The target was the probable transcription termination protein NusA from a Candidatus Woesearchaeota archaeon, in a sequence that may be only one domain of it.

Target sequence: MKIKYDIKSMRFISIFEALTGAGVKDCFEHNDRIIFIVKKGDIKKALGVKARNVNKIEKTINKKIKIVEYSDKLEEFIRNIFFPCRIERIEKKDGTILVVPKDKHDRGKMIGKNAENLRLAEKIVKRFFNDVKEIKIPKNF

Starting binder sequence: DEVVEFPLNGYDVTARRLKGKERANVSDLVRVTLAAYDVLETGRPSPRVRLLKETDDVVKYRVEDRGGEYEVVFRRKQ

Folding the sequences together gives this model.
């Protein structure tokens, strides 16, 4: 299976590694933000002390970023994607992932304005777990 | 067995890790691709970059990097 990256993504990946020392699993752009999926175990290195690396990277590439820690375990990856939102439980059924939030505040944050956070979460998961069709966050829980 | 493709100055470049169970970090693949590209463009030898095959349209390298082994293939775009 071939995975294609454009030359801008190559540059962003190189800069990210140079500034943080963290391994990058994947990199892509979503709604003017660059998403970095970092190697499991490298999240602290990627963020730096008090997350200071985030500002450094954003200033260097002139783009807003989001950093997500990779996991080869679906539930752990989902929890990492939605961090720091609190999740009560996660269930998978027929390609649909049901993510039950802790409370309505966390639900709102997970979905985001115009469902933008939910759409991003689906895009991230689908890049690594090809049997996933959608993520649903229930209204009543 | 994931193969990553990069466009680079008139080439379609493919890069892959030759050993290991884990999917390679794309950052490692970018780094080894740039190392091989430097050899291709300058002609300067590197002890970690070995030419495996060269035709009119294809140049294939083996690259050693931080304990890993990689294959980088440059195919001239049409």
């Amino acid at each position: 299976m071939k995975i294609k990256y454009d030359i801008k993504s190559m540059r962003f990946i190189s800069i990210f590694e140079a500034l943080t020392g963290a391994g990058v699993k994947d990199c892509f752009e979503h709604n003017d933000r660059i998403i970095f999926i970092v190697k499991k175990g490298d999240i602290k290195k990627a963020l730096g002390v008090k997350a200071r690396n985030v500002n450094k990277i954003e200033k260097t590439i002139n783009k807003k970023i989001k950093i997500v820690e990779y996991s080869d375990k679906l539930e752990e990856f989902i929890r990492n994607i939605f961090f720091p939102c609190r999740i009560e439980r996660i269930e998978k059924k027929d390609g649909t992932i049901l993510v039950v939030p802790k409370d309505k505040h966390d639900r709102g944050k997970m979905i985001g304005k115009n469902a933008e956070n939910l759409r991003l979460a689906e895009k991230i998961v689908k890049r690594f777990f090809n049997d996933v069709k959608e993520i649903k966050i229930p209204k009543n829980f | 067995d994931e193969v990553v493709e990069f466009p680079l100055n008139g080439y379609d470049v493919t890069a892959r890790r030759l050993k290991g169970k884990e999917r390679a970090n794309v950052s490692d693949l970018v780094r080894v691709t740039l190392a091989a590209y430097d050899v291709l463009e300058t002609g300067r030898p590197s002890p970690r970059v070995r030419l495996l095959k060269e035709t009119d349209d294809v140049v294939k390298y083996r690259v050693e990097d931080r304990g890993g082994e990689y294959e980088v293939v440059f195919r001239r775009k049409q």

Every structure and every effect on binding described here was predicted by computation; none was measured in a laboratory.

### Candidate 1: P7G and R23Q

One would expect the variant carrying P7G and R23Q to bind the target more weakly than the starting design, which stayed the working design. Pro7, in the binder's first strand, had rested against the target's Asp6; Gly7 instead formed a backbone hydrogen bond with the target's Tyr5. In a binder loop, Arg23 had used its backbone to reach the target's Lys25, and Gln23 still hydrogen-bonded to that lysine. Elsewhere, the binder's Val3 lost its backbone pairing with the target's Met1 and Ile3, which may have outweighed the small contacts gained. The two mutations came together, so neither can be blamed alone.

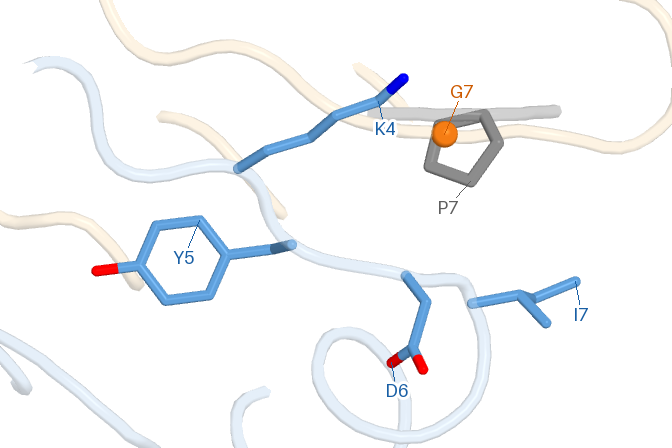
P7G in close-up, with the old side chain gray, the new one orange, and the target's Lys4, Tyr5, Asp6 and Ile7 blue. Each close-up shows one of several predicted models, with close polar atoms joined by dashes; the text goes by what most predictions agree on, which may be fewer bonds.

### Candidate 2: K53E

In this binder, K53E was predicted to leave binding about the same, and the working design was kept. Residue 53 sits in the binder's third strand, where neither Lys53 nor Glu53 held a steady contact with the target. The reversal of charge therefore probably happened too far from the interface to matter much. The model did show the binder's Glu5 gaining a salt bridge with the target's Lys2, but with no clear benefit.

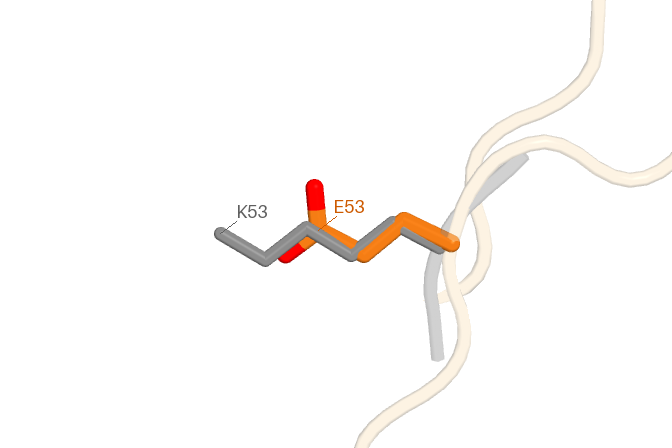
K53E in close-up, with no target residue near enough to be drawn.

### Candidate 3: E5A and R31M

Engagement of the target by the variant with E5A and R31M was predicted to wane severely, so the working design did not change. In the first strand, the binder's Glu5 had paired through its backbone with the target's Ile3 and Tyr5 while its side chain lay against Lys4. In the first helix, the binder's Arg31 had formed a salt bridge with the target's Glu17. With both mutations, the model could not place the binder reliably, so there were no new contacts to compare. Each mutation removed a charge that faced an opposite charge on the target, a likely cost, though their shares cannot be separated.

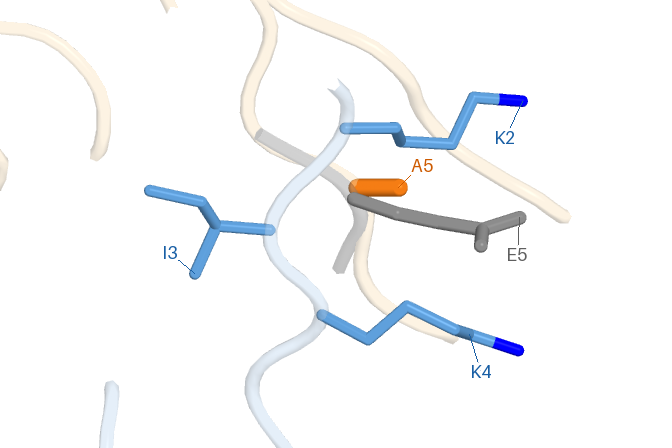
E5A in close-up, with the target's Lys2, Ile3 and Lys4.

### Candidate 4: P7S and L34F

One would expect the variant with P7S and L34F to bind the target more tightly than the starting design, and it became the new working design. Ser7 gave up proline's contact with the target's Asp6 but formed backbone hydrogen bonds with Tyr5 and Ile7. In the first helix, Leu34 had only grazed the target's Met10, whereas Phe34 lay firmly against it. The binder also gained salt bridges from Glu5 to the target's Lys2 and from Asp12 to Lys4, while its Val26 lost some contact with Ile13 and Val24. A plausible reason for the gain is that serine has the backbone N-H that proline lacks, but the larger Phe34 may deserve as much credit.

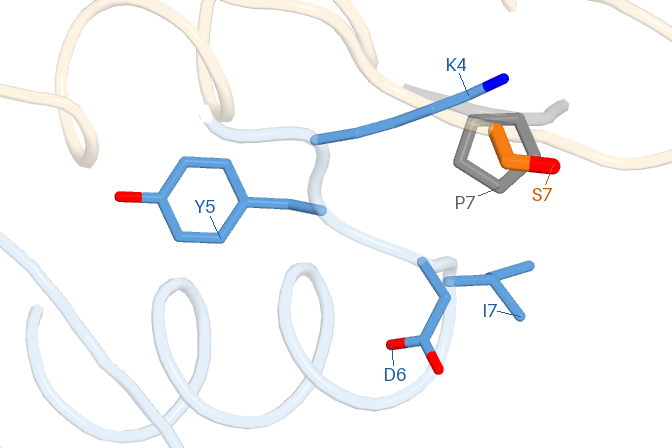
P7S in close-up, with the target's Lys4, Tyr5, Asp6 and Ile7.

### Candidate 5: E5S and S7R

In this binder, E5S and S7R together were predicted to reduce binding, and the working design stayed in place. Glu5 had bridged to the target's Lys2, leaned on Lys4 and paired with the backbone of Ile3 and Tyr5; Ser5 kept only the pairing with Tyr5. Arg7 held the same backbone hydrogen bonds as Ser7, to the target's Tyr5 and Ile7. The loss of a negative charge beside the target's lysines is a likely cause, although S7R cannot be cleared.

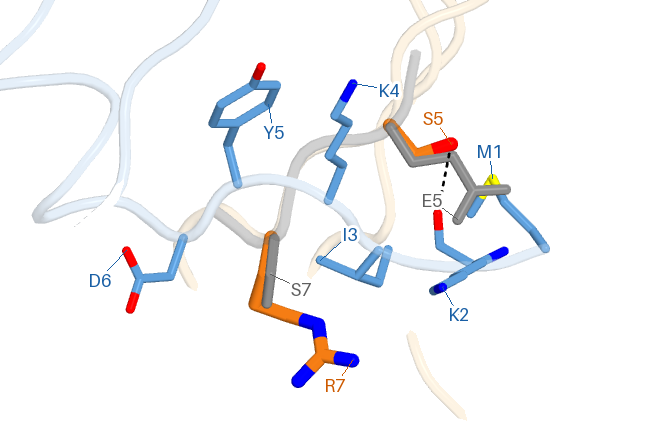
E5S and S7R in close-up, with the target's Met1, Lys2, Ile3, Lys4, Tyr5 and Asp6.

### Candidate 6: V30W

Engagement of the target by the V30W variant was predicted to wane sharply, and the mutation was not carried forward. Val30, in the binder's first helix, had nestled against the target's Met10 and Ile13. For Trp30 the model settled on no dependable arrangement. Tryptophan is far larger than valine, so it was probably too bulky for the space between helix and target.

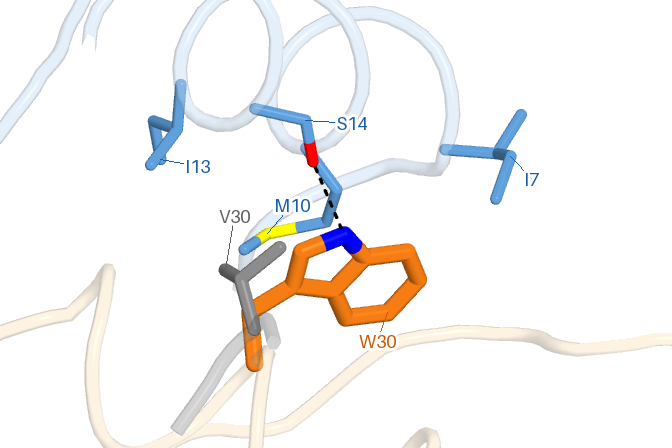
V30W in close-up, with the target's Ile7, Met10, Ile13 and Ser14.

### Candidate 7: R23E and F34M

One would expect the variant with R23E and F34M to bind the target much more weakly than the working design, which was retained. The contacts alone would not have suggested so large a drop. Glu23 formed a salt bridge with the target's Lys25, which Arg23 had merely approached, and Met34 still touched Met10 as Phe34 had. The listed loss was the backbone hydrogen bond between the binder's Ser7 and the target's Ile7. Losing the aromatic ring at position 34 may have contributed, but the paired mutations leave this open.

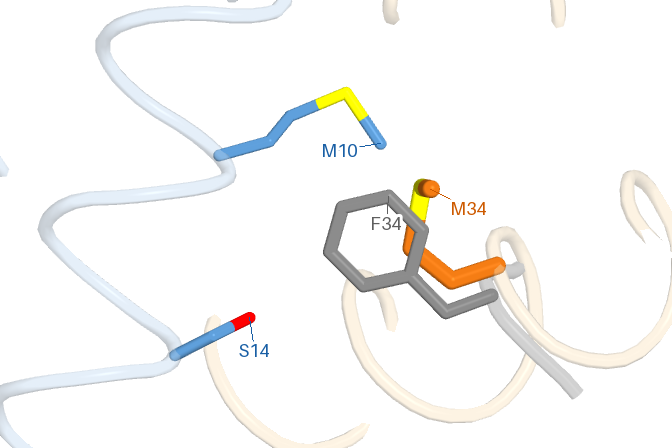
F34M in close-up, with the target's Met10 and Ser14.

### Candidate 8: V4Q

In this binder, V4Q was predicted to boost binding, and the variant became the new working design. Val4, in the first strand, had lain against the target's Tyr5. Gln4 kept that contact, and its side chain added a hydrogen bond to the backbone of the target's Ile3. The likely advantage is glutamine's polar end, which valine lacks. This mutation was made alone, so the predicted gain belongs to it.

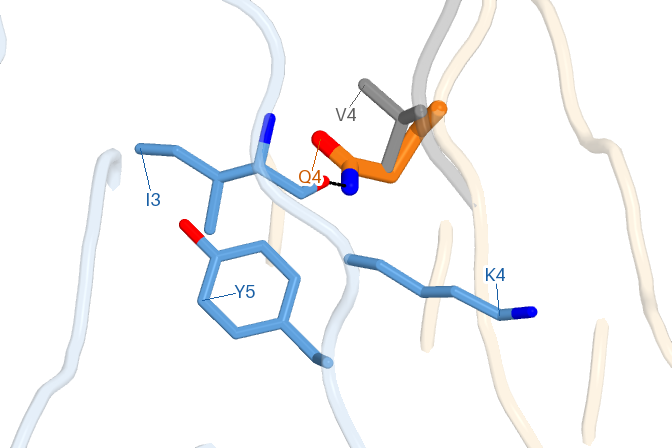
V4Q in close-up, with the target's Ile3, Lys4 and Tyr5.

### Candidate 9: E22Q and V30F

Engagement of the target by the variant with E22Q and V30F was predicted to wane severely, leaving the working design as it was. Glu22, in a binder loop, had formed a salt bridge with the target's Lys39, and Val30 had touched Met10 and Ile13. The model found no trustworthy placement for the double variant. Since V30W alone had fared just as poorly, excess size at position 30 is a reasonable suspect, but the loss of Glu22's charge may also have counted.

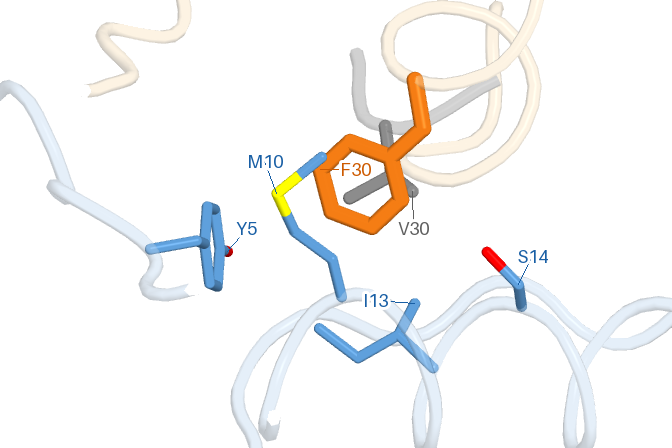
V30F in close-up, with the target's Tyr5, Met10, Ile13 and Ser14.

### Candidate 10: F6A

One would expect the F6A variant to bind the target much more weakly than the working design, which was kept. Phe6, in the first strand, had covered the target's Tyr5 and Met10; Ala6 reached only Met10. Several neighbors also let go: the binder's Gln4 lost its hydrogen bond to Ile3, Ser7 its backbone bond with Ile7, and Asp12 its salt bridge with Lys4. Alanine is probably too small to fill the space that the aromatic ring had occupied.

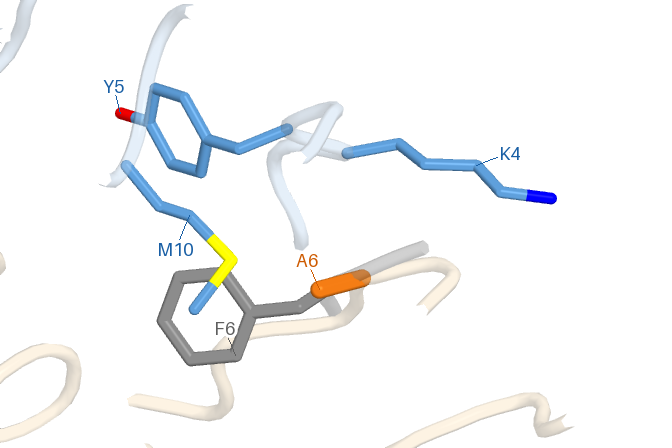
F6A in close-up, with the target's Lys4, Tyr5 and Met10.

### Candidate 11: V26W

In this binder, V26W was predicted to reduce binding greatly, and the working design remained unchanged. Val26, in the first helix, had touched the target's Tyr5 and Lys25 and shared a backbone hydrogen bond with Val24. No reliable complex emerged with Trp26. As at position 30, the sheer size of tryptophan is the likeliest problem.

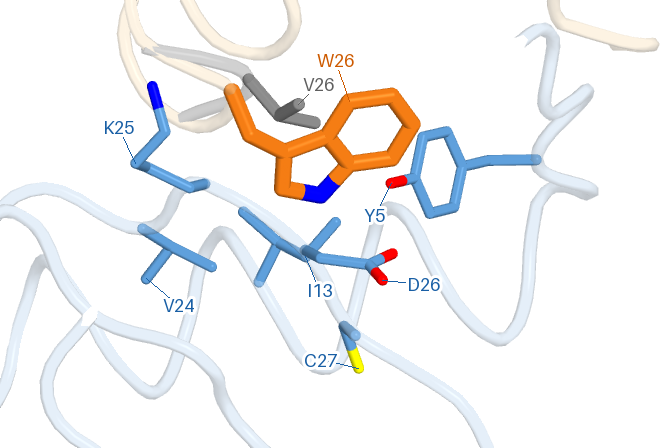
V26W laid onto the earlier design's pose, with the target's Tyr5, Ile13, Val24, Lys25, Asp26 and Cys27.

### Candidate 12: N9M

Engagement of the target by the N9M variant was predicted to persist about unchanged, and the working design was kept. Asn9, in a binder loop, had come only marginally close to the target's Ile7, while Met9 made a fuller contact with it. The contacts do not show why this extra greasy surface brought no clear gain.

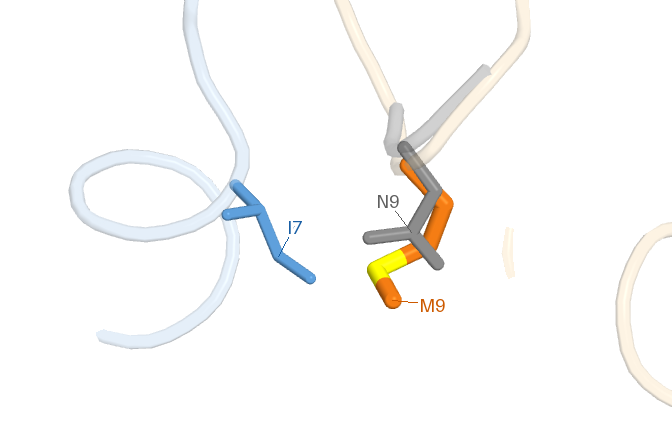
N9M in close-up, with the target's Ile7.

### Candidate 13: S27D

One would expect the S27D variant to bind the target much more weakly than the working design, which stayed in place. Ser27, in the first helix, had fitted against the target's Glu17 and Val24, with hydrogen bonds from both its backbone and its side chain to the backbone of Val24. With Asp27, the model lost any dependable arrangement. The new negative charge would have sat near the target's Glu17, so repulsion is a likely reason.

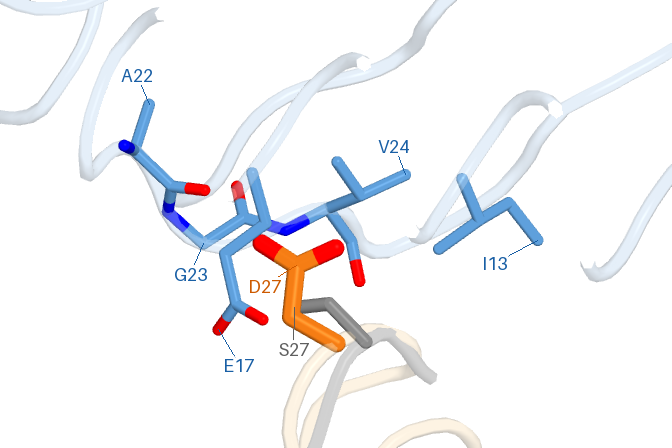
S27D laid onto the earlier design's pose, with the target's Ile13, Glu17, Ala22, Gly23 and Val24.

### Candidate 14: F6W

In this binder, F6W was predicted to reduce binding greatly, and the working design was retained. Trp6 still touched the target's Tyr5 and Met10, as Phe6 had. Its neighbors fared differently: the binder's Gln4 lost its contacts with the target's Ile3 and Tyr5, and Ser7 lost its backbone bond with Ile7. The binder's Val26 gained contacts with Ile13 and Val24, evidently without making up the difference. The larger ring may have pushed the strand out of place.

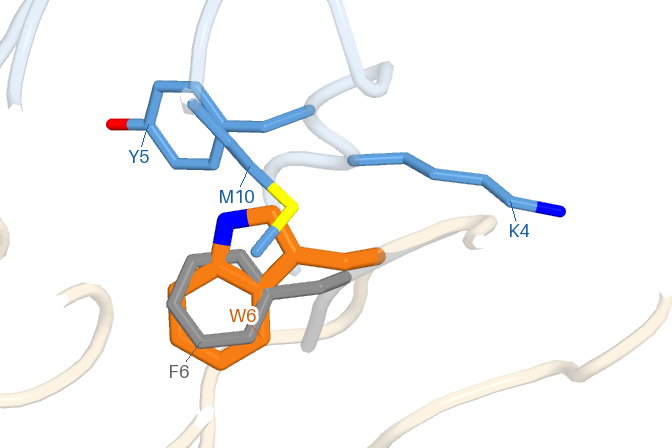
F6W in close-up, with the target's Lys4, Tyr5 and Met10.

### Candidate 15: F6M and L8F

Engagement of the target by the variant with F6M and L8F was predicted to wane, and neither mutation was carried forward. Met6 kept the contact with the target's Met10 but lost the one with Tyr5. Phe8, also in the first strand, touched Ile7 and Met10 just as Leu8 had, and the binder's Phe34 newly reached Ile7. The missing aromatic ring at position 6 is a plausible cause, though L8F may have played a part.

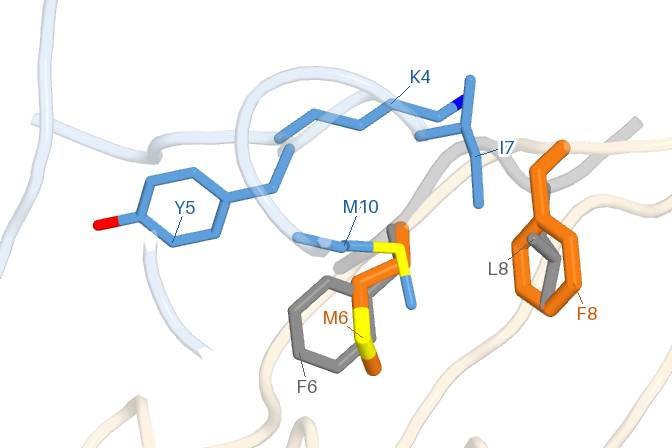
F6M and L8F in close-up, with the target's Lys4, Tyr5, Ile7 and Met10.

### Candidate 16: F6L and F34H

One would expect the variant with F6L and F34H to bind the target much more weakly than the working design, which was kept. Leu6 still met the target's Tyr5 and Met10, while His34 kept Met10 but lost Ser14. The first strand loosened: Gln4 lost its hydrogen bond to Ile3, and Ser7 lost its backbone bonds with Tyr5 and Ile7. New contacts from the binder's Glu5 and Arg23 did not compensate. Both mutations replaced a phenylalanine at the interface, a likely weakness that cannot be divided between them.

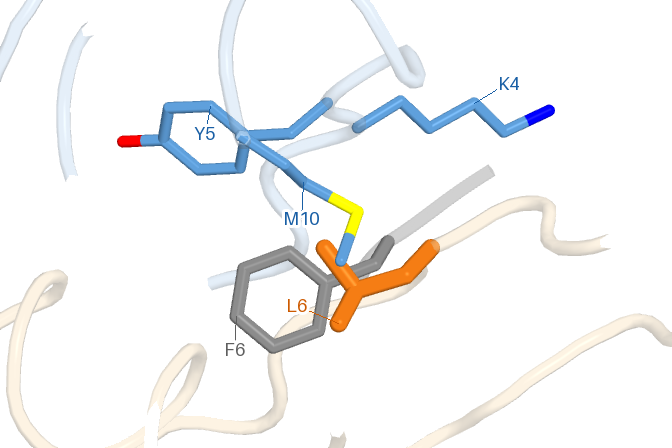
F6L in close-up, with the target's Lys4, Tyr5 and Met10.

### Candidate 17: D12N and E22D

In this binder, D12N and E22D together were predicted to leave binding about the same, so the working design stood. Asn12, in the second strand, exchanged Asp12's salt bridge with the target's Lys4 for a hydrogen bond. Asp22 no longer held the target's Lys39 steadily, perhaps because aspartate is shorter than glutamate. Neither salt bridge appeared essential, unless one mutation offset the other.

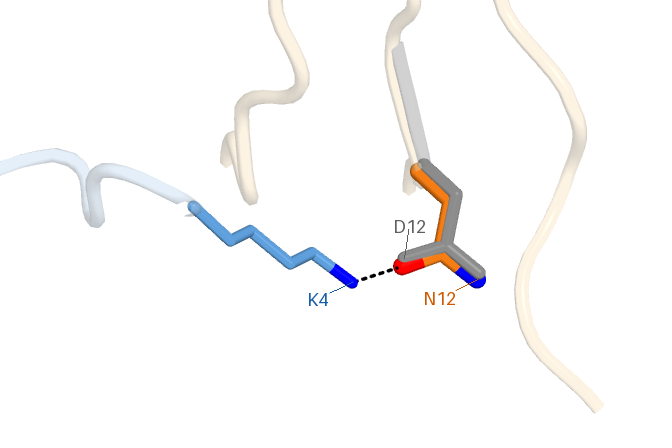
D12N in close-up, with the target's Lys4.

### The design that remained

The best design overall was the one set by V4Q, which also carried P7S and L34F. It was predicted to bind far better than the starting design.

Final binder sequence: DEVQEFSLNGYDVTARRLKGKERANVSDLVRVTFAAYDVLETGRPSPRVRLLKETDDVVKYRVEDRGGEYEVVFRRKQ

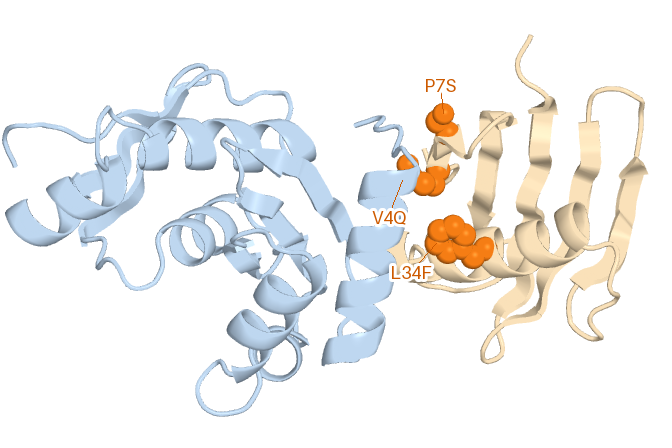
The whole final complex, with the target pale blue, the binder pale orange, and the side chains that differ from the start shown as orange spheres.

### What this target wants from a binder

The predictions favor a first strand that pairs with the target's Ile3, Tyr5 and Ile7. Position 4 did best with glutamine, which is polar yet able to lie against Tyr5. Position 6 calls for phenylalanine: alanine and tryptophan each failed alone, and methionine and leucine did poorly in pairs. Serine suited position 7, although backbone pairing there was not enough by itself, as the glycine and arginine pairs showed. A glutamate at position 5 suits the target's Lys2 and Lys4, but it was only ever replaced alongside another mutation.

The first helix needs small side chains where it lies close to the target: valine at 26 and 30, and serine at 27. Tryptophan at 26 or 30 is best avoided, as is a negative charge at 27, near the target's Glu17. Phenylalanine looks favorable at 34 and arginine at 31, both with the doubt that comes from paired mutations. Positions 9 and 53 appear tolerant of the changes tried, and 12 and 22 probably are too, at least for a close relative of the original side chain.